Engineer: The target is the heterocyst frequency control protein PatD from Cylindrospermopsis raciborskii.

Target sequence: MSFKYQKYQELKTLVELLLSDVNKAHVYDPTWKSLLGEISGFFAREIAVFTDLESRQQSYQTEISKQIRLLELDMMFLQSAKQTLTIKSRLESIQQRAEILIRYCQNILEISY

Starting minibinder: DEDELYEVAAALIYANSRFTQLIAEKRRRGEASEEELRRYERTSRLLRRMLEFYLRVLRKIYGN

Backbone model:
Amino acid sequence: MSFKYQKYQELKTLVELLLSDVNKAHVYDPTWKSLLGEISGFFAREIAVFTDLESRQQSYQTEISKQIRLLELDMMFLQSAKQTLTIKSRLESIQQRAEILIRYCQNILEISY
Amino acid sequence: DEDELYEVAAALIYANSRFTQLIAEKRRRGEASEEELRRYERTSRLLRRMLEFYLRVLRKIYGN
Repeated sequence: MSFKYQKYQELKTLVELLLSDVNKAHVYDPTWKSLLGEISGFFAREIAVFTDLESRQQSYQTEISKQIRLLELDMMFLQSAKQTLTIKSRLESIQQRAEILIRYCQNILEISY
Repeated sequence: DEDELYEVAAALIYANSRFTQLIAEKRRRGEASEEELRRYERTSRLLRRMLEFYLRVLRKIYGN
């Protein structure tokens, strides 16, 4: 396994932890913000620094960055949400984005094996 | 309202992502001069700054 793809495996594992926690929940848990901060920090330090990427790899890196930013946005609005319908909607969005991120990481790993 | 503030932030995130992809594609394909690339990169930096400022404001309002 190449050095770059070990980093995508680590990212996938962190996102799987977040998804597992969110899937069990009906309300915001402050530890999710910390875990998302860890996900965002890891991506910025270990993955976003890659250069000279192939077109598919560049597309996935850009899409992963987008989904992480959208997760951060969802988390911000979930943290402040008071209405049950809004909380449910934000939780579902977080679940969906985490699933997309896991799929992107898996697709990158499969391309390079 | 809260939904509108969310939607504007999401739109900025999508736009920033799309512009990053555009610059990368043009550079890879050689479809833009160095002057055009500099203009695109300047615009990209301004868009990112606007998004970051907007997100900072939202964090103060919504508790980050």

All structures and binding effects here are model predictions, so experiments might show something different.

Rank a design with binder swaps Y6->H, I13->L and S17->L against the start: which binds more strongly?

Analyst: The start is predicted to bind far more strongly and remains the parent sequence. Its Y6 lies against target L73, D74, F77 and R90 and hydrogen-bonds to D74. Further along the binder's first helix, I13 meets target K66, R69, L70 and L73, and S17 meets target K66. The variant cannot be placed reliably, so its contacts are unknown and no single swap can be blamed.

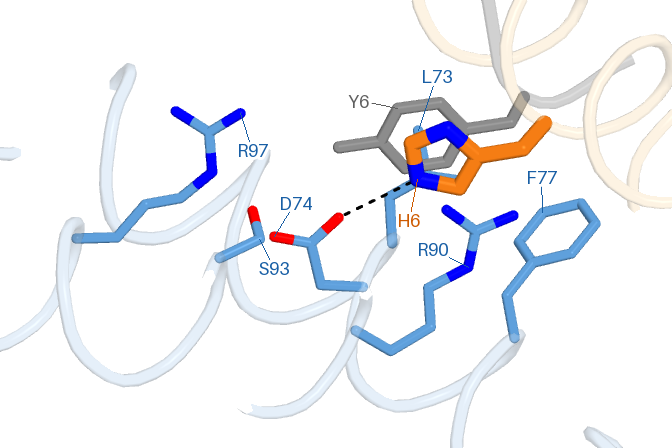
Binder Y6->H, old side chain gray and new orange, with target L73, D74, F77 and R90 in blue. In every panel, a dashed line is a polar contact in that particular model; a bond that most other predictions lack is treated as absent in the text.

Engineer: What verdict would you give E2->A, Q21->H and A24->N?

Analyst: Favourable; predicted binding goes up, and this becomes the parent sequence. Binder A2 still touches target F77. Binder H21 keeps glutamine's contact with target T62 and hydrogen bond to E63, and adds S59. Binder N24 settles against target Q58, which alanine only grazed, and binder R28 gains a hydrogen bond to target S55. Fuller coverage of this polar patch may explain the gain.

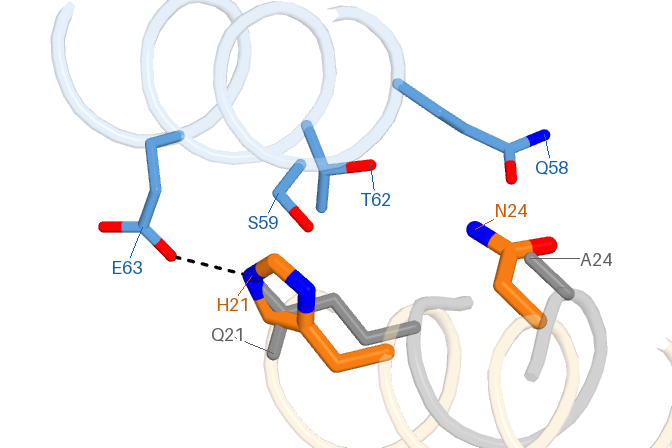
Binder Q21->H and A24->N with target Q58, S59, T62 and E63.

Engineer: Do A2->M, A9->S and A10->S tend to improve or spoil binding?

Analyst: They tend to spoil it in the predictions, so the parent sequence stays. Binder M2 has less contact with target F77, while the serines sit much as the alanines did, near target L73 and L70. Hydroxyls may suit those greasy leucines poorly. Binder D3 also loses its salt bridge to target R90.

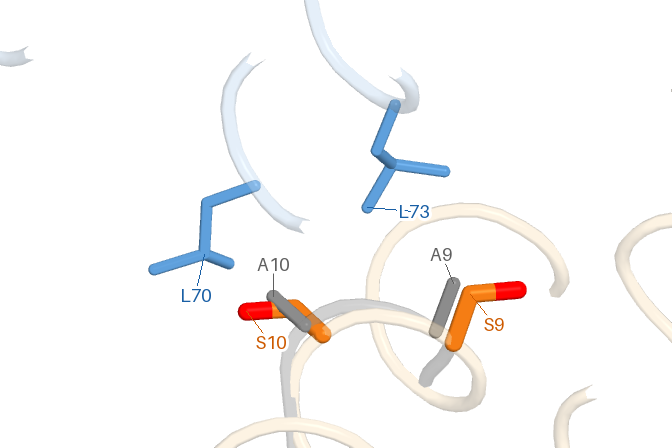
Binder A9->S and A10->S with target L70 and L73.

Engineer: Which binds more strongly, the parent sequence or a design with A2->E, S17->F and L22->R?

Analyst: The parent sequence, by a large predicted margin. Binder E2 adds a hydrogen bond to target S80, but F17 gives up serine's bond to target E63 and spreads across S65, K66 and R69. Binder I13, T20 and H21 each lose contact, suggesting that the ring props the helices apart. Binder position 22 stays clear of the target.

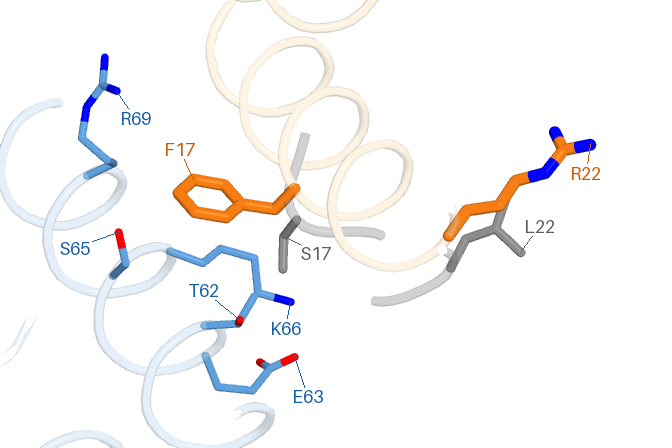
Binder S17->F and L22->R with target E63, S65, K66 and R69.

Engineer: What is your verdict on L5->D, A10->K and R56->A?

Analyst: Favourable; computed binding rises, making this the parent sequence. Binder D5 rests on target F77 and binder K10 on target L70 and L73, where their predecessors only brushed. Lysine's long carbon stem may cover the leucines well enough to offset its closeness to positively charged target R97. Binder position 56 has no lasting contact before or after, and no swap's share is isolated.

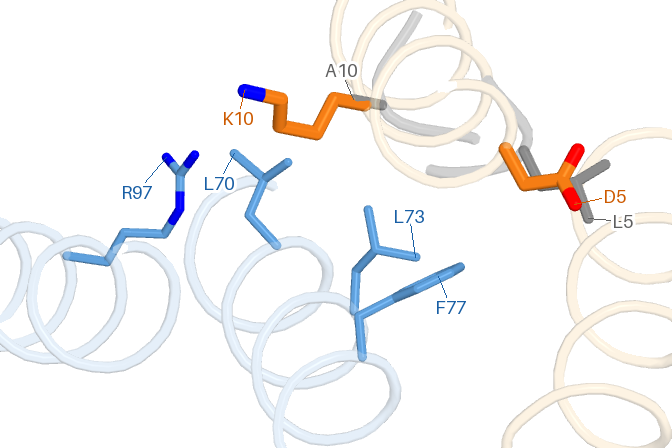
Binder A10->K and L5->D with target L70, L73, F77 and R97.

Engineer: Would V8->T, N16->D and S17->A improve or spoil binding?

Analyst: They are predicted to improve it, and all three join the parent sequence. Binder A17 keeps serine's contact with target K66, and binder I13 regains its own. Binder D16 now skims target R69, perhaps drawn by its opposite charge, while position 8 stays off the interface. Binder R48 also comes against target R69 despite their like charges.

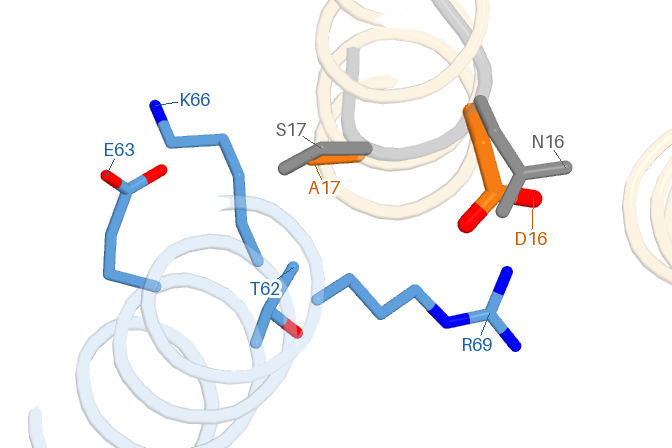
Binder S17->A and N16->D with target T62, E63, K66 and R69.

Engineer: Rank A15->L, L22->F and L46->R against the parent sequence: which is stronger?

Analyst: Neither; they look equivalent in the predictions, so the parent sequence stays. None of these binder positions holds a steady contact with the target before or after, which probably explains the tolerance.

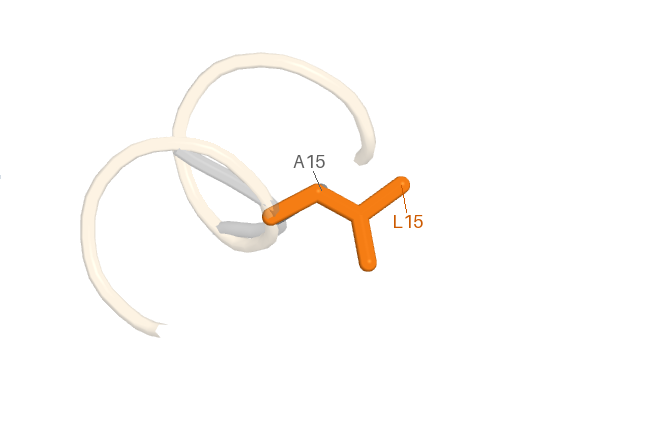
Binder A15->L, with no target residue near enough to draw.

Engineer: How would you judge E4->A, T20->V and L22->F?

Analyst: Neutral; modelled binding is flat, and the swaps are not kept. Binder V20 sits on target T62 as threonine did. The two have similar branched shapes, so shape may matter more here than the hydroxyl. Binder positions 4 and 22 remain out of contact.

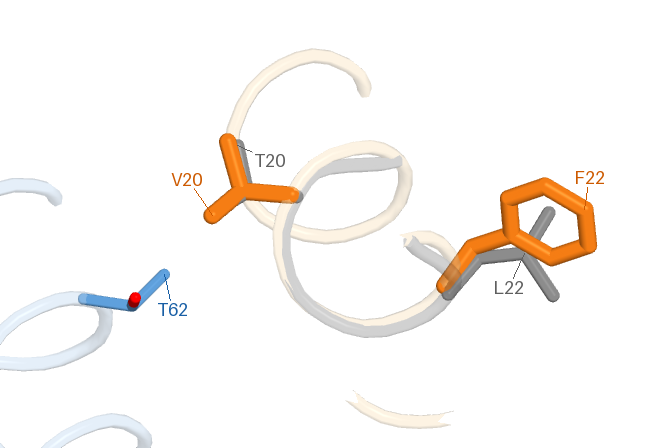
Binder T20->V and L22->F with target T62.

Engineer: Do D1->S, F19->V and L46->R help or harm binding?

Analyst: They seem to do neither in the predictions, and the parent sequence stands. Neither the old nor the new side chains engage the target, whether at the binder's tip or in its two helices.

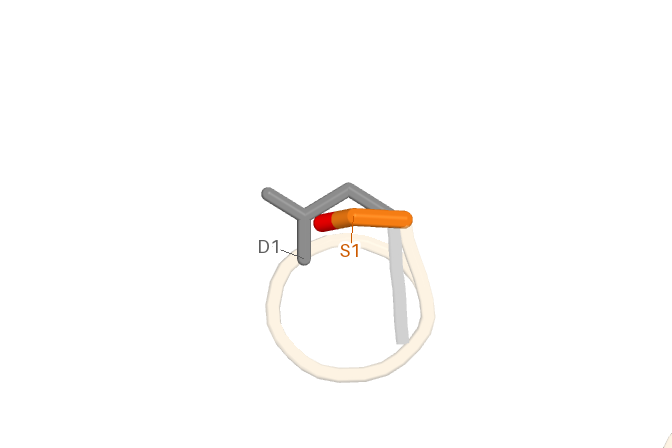
Binder D1->S, with no target residue near enough to draw.

Engineer: How does a design with Y6->F, I13->L and Y14->Q rank against the parent sequence?

Analyst: The parent sequence is predicted to bind far more strongly. The variant has no dependable docked position, so any explanation is inference. Binder F6 lacks the hydroxyl that bonded to target D74, L13 branches differently from isoleucine, and Q14 removes a ring that covered target K66 and L70. Both designs pairing I13->L with a Y6 swap fare badly, leaving those effects entangled.

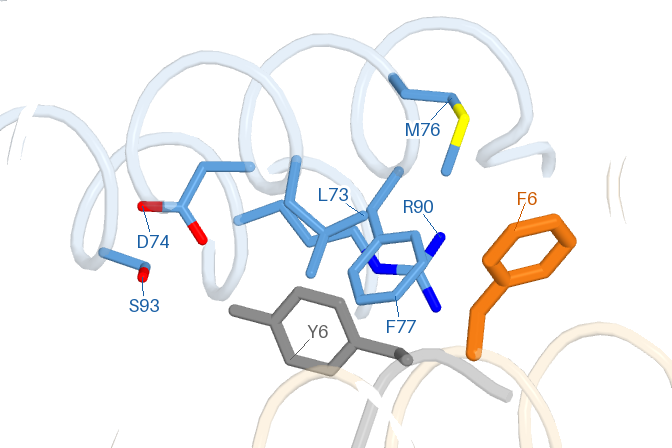
Binder Y6->F with target L73, D74, F77 and R90.

Engineer: What verdict would you give A2->F, R27->Q and Y62->S?

Analyst: Strongly unfavourable; predicted binding falls sharply, and the swaps are dropped. Binder Y62, on the second helix, covers target M76, F77 and S80, whereas serine hardly reaches S80. Binder E52 also loses its salt bridge to target R69. Closer contact between binder F2 and target F77 apparently cannot compensate, and binder position 27 stays uninvolved.

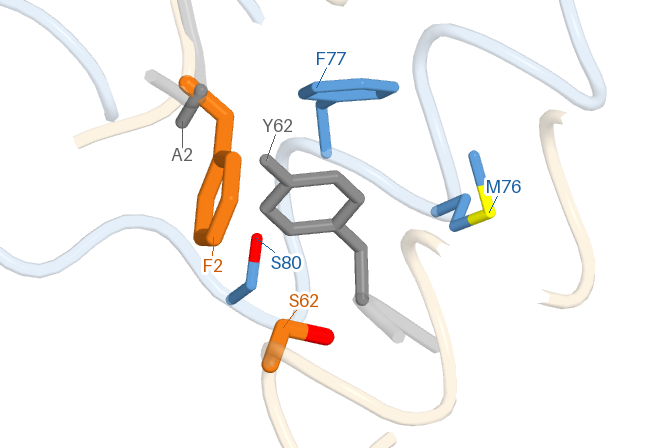
Binder Y62->S and A2->F with target M76, F77 and S80.

Engineer: Do R48->M, Y62->L and G63->E tend to improve or spoil binding?

Analyst: They are expected to spoil it, so the parent sequence stays. Binder M48 keeps contact with target R69 without the charge repulsion, but binder L62 reaches only target F77 and S80, giving up M76. Binder E63 loses glycine's faint touch on target M76 and Q79. Leucine may be just a partial substitute for the broad aromatic ring.

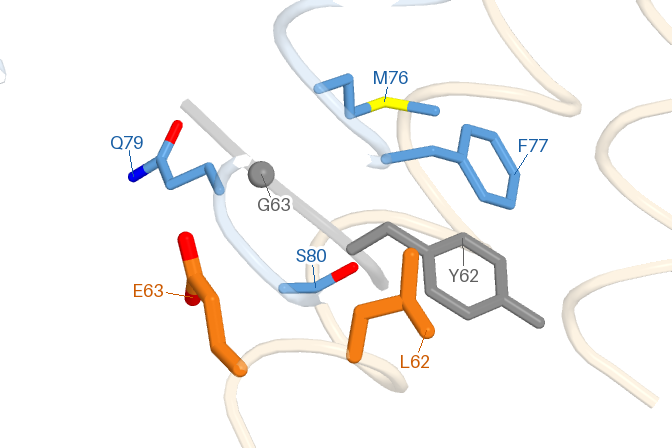
Binder Y62->L and G63->E with target M76, F77, Q79 and S80.

Engineer: Which is stronger, the parent sequence or a design with Y14->E, D16->E and E52->S?

Analyst: Neither; computed binding is about equal, and nothing is carried forward. Binder E14 only grazes target K66 and L70, so tyrosine's packing there seems dispensable. Around target R69, binder E16 loses touch, S52 replaces the salt bridge with a hydrogen bond, and L51 makes contact as R48 withdraws. These changes may cancel out.

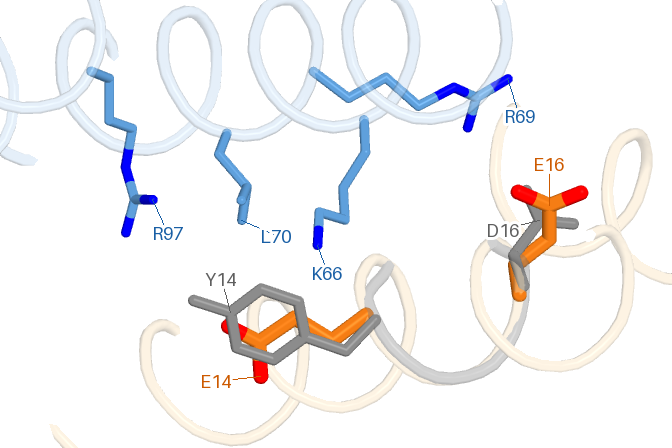
Binder Y14->E and D16->E with target K66, R69, L70 and R97.

Engineer: What is your verdict on K10->E, Y14->E and E25->R?

Analyst: Neutral; predicted binding is flat, and the parent sequence holds. Binder E10 forms a salt bridge with target R97 but leaves L73, and binder E14 forms one with target K66 but leaves L70. Charge pairing may merely repay the lost cover on those leucines. Binder position 25 has no stable contact either way.

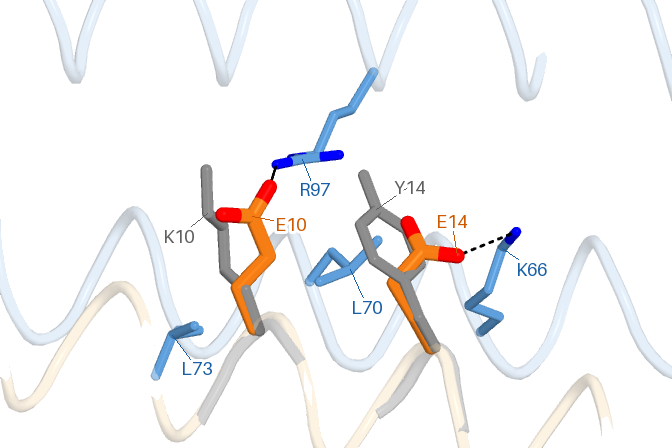
Binder K10->E and Y14->E with target K66, L70, L73 and R97.

Engineer: Would A2->G, E25->R and R59->Y improve or spoil binding?

Analyst: They seem to do neither as modelled, so they are set aside. Binder Y59 keeps arginine's contact with target M76 and adds packing and a hydrogen bond to target K33, yet these extra contacts bring no evident benefit. Binder G2 brushes target F77 as alanine did, and binder R25 stays clear.

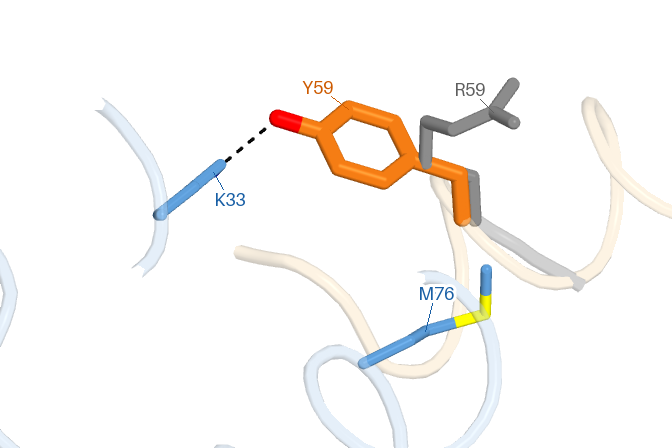
Binder R59->Y with target K33 and M76.

Engineer: Rank I13->Y, H21->G and R48->D against the parent sequence.

Analyst: The parent sequence is far stronger in the predictions. Binder Y13 keeps target R69 and L70 but loses K66 and L73, suggesting that the ring fits poorly where isoleucine sat. Binder G21 gives up histidine's packing on target S59 and T62 and its hydrogen bond to E63. New salt bridges from binder D48 and D16 to target K66 do not rescue the design.

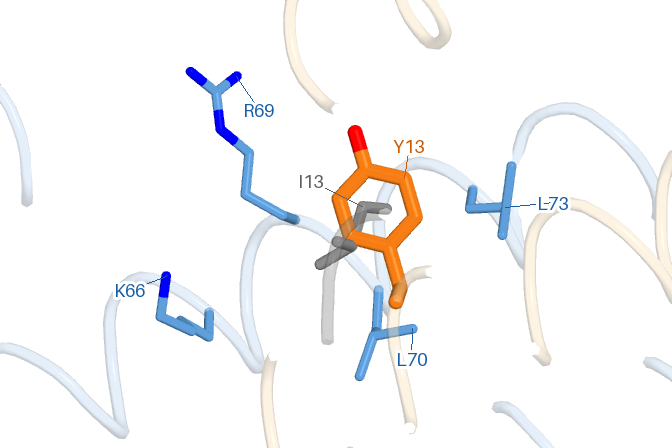
Binder I13->Y with target K66, R69, L70 and L73.

Engineer: How would you judge H21->Y, R59->L and Y62->Q?

Analyst: Very unfavourable; computed binding drops steeply, and the parent sequence stays. Binder Y21 only skims target S59 and loses the bond to E63, perhaps because it is too large. Binder L59 still meets target M76, but binder Q62 leaves that residue, retaining target F77 and hydrogen-bonding to S80. Both ends of the interface suffer, so the blame cannot be divided.

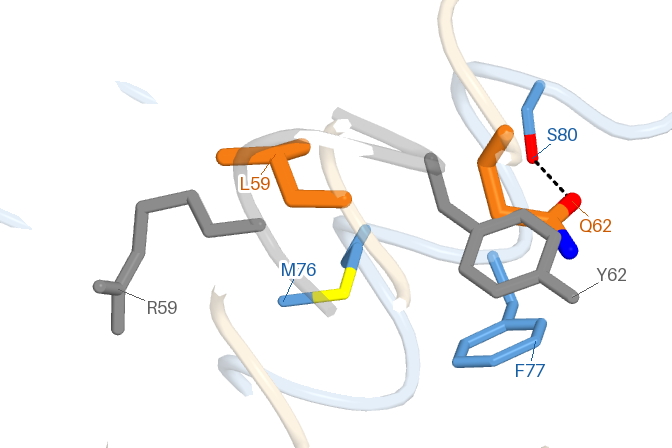
Binder Y62->Q and R59->L with target M76, F77 and S80.

Engineer: Do A9->L, R48->E and E52->D tend to improve or spoil binding?

Analyst: They are predicted to spoil it badly and are not kept. Binder L9 still touches target L73, and binder D52 keeps the salt bridge to target R69, although binder E48 now scarcely reaches that arginine. The contacts do not explain so large a loss, though crowding at binder position 9 is one possibility.

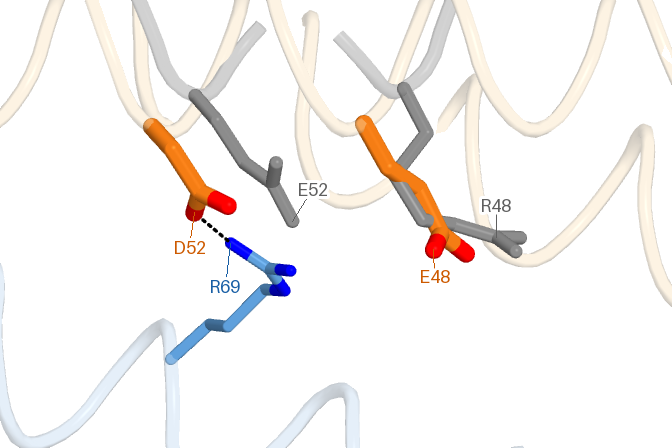
Binder R48->E and E52->D with target R69.

Engineer: Which design comes out best overall?

Analyst: The one carrying E2->A, L5->D, V8->T, A10->K, N16->D, S17->A, Q21->H, A24->N and R56->A. It is predicted to bind far better than the start, with a confidently modelled interface.

Final sequence: DADEDYETAKALIYADARFTHLINEKRRRGEASEEELRRYERTSRLLRRMLEFYLAVLRKIYGN

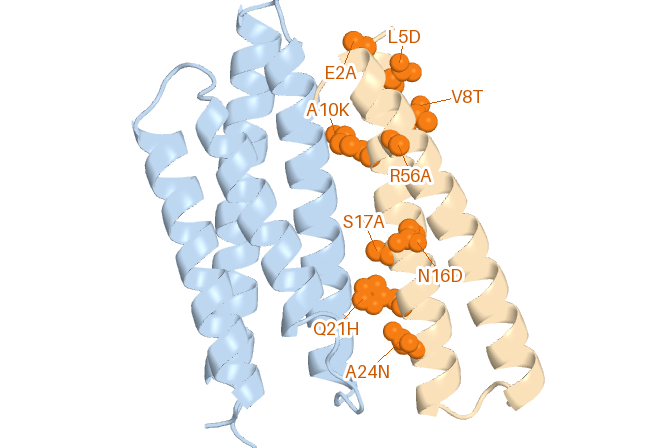
The whole final complex, target pale blue and binder pale orange, with side chains that differ from the start as orange spheres.

Engineer: What does this target want from a binder?

Analyst: The predictions favour covering target L70, L73, M76 and F77 with nonpolar surface while meeting the polar residues alongside. Because the swaps come in groups, each preference is an inference.

On the binder's first helix, that means tyrosine at 6 to pack and bond to target D74, isoleucine at 13, and small residues such as alanine at 9 and 17. A long side chain seems to suit 10, threonine or valine suits 20, and histidine at 21 pairs with target E63. On the second helix, binder Y62 best covers target M76, F77 and S80, with binder L58 and R59 beside it.

The predictions argue against bulk at binder positions 9 and 17 and against replacing Y6, I13, H21 or Y62. Binder positions 14 and 59 look more forgiving, and designs that alter only noncontacting positions change little. Extra salt bridges bring no predicted gain here when packing is lost in exchange.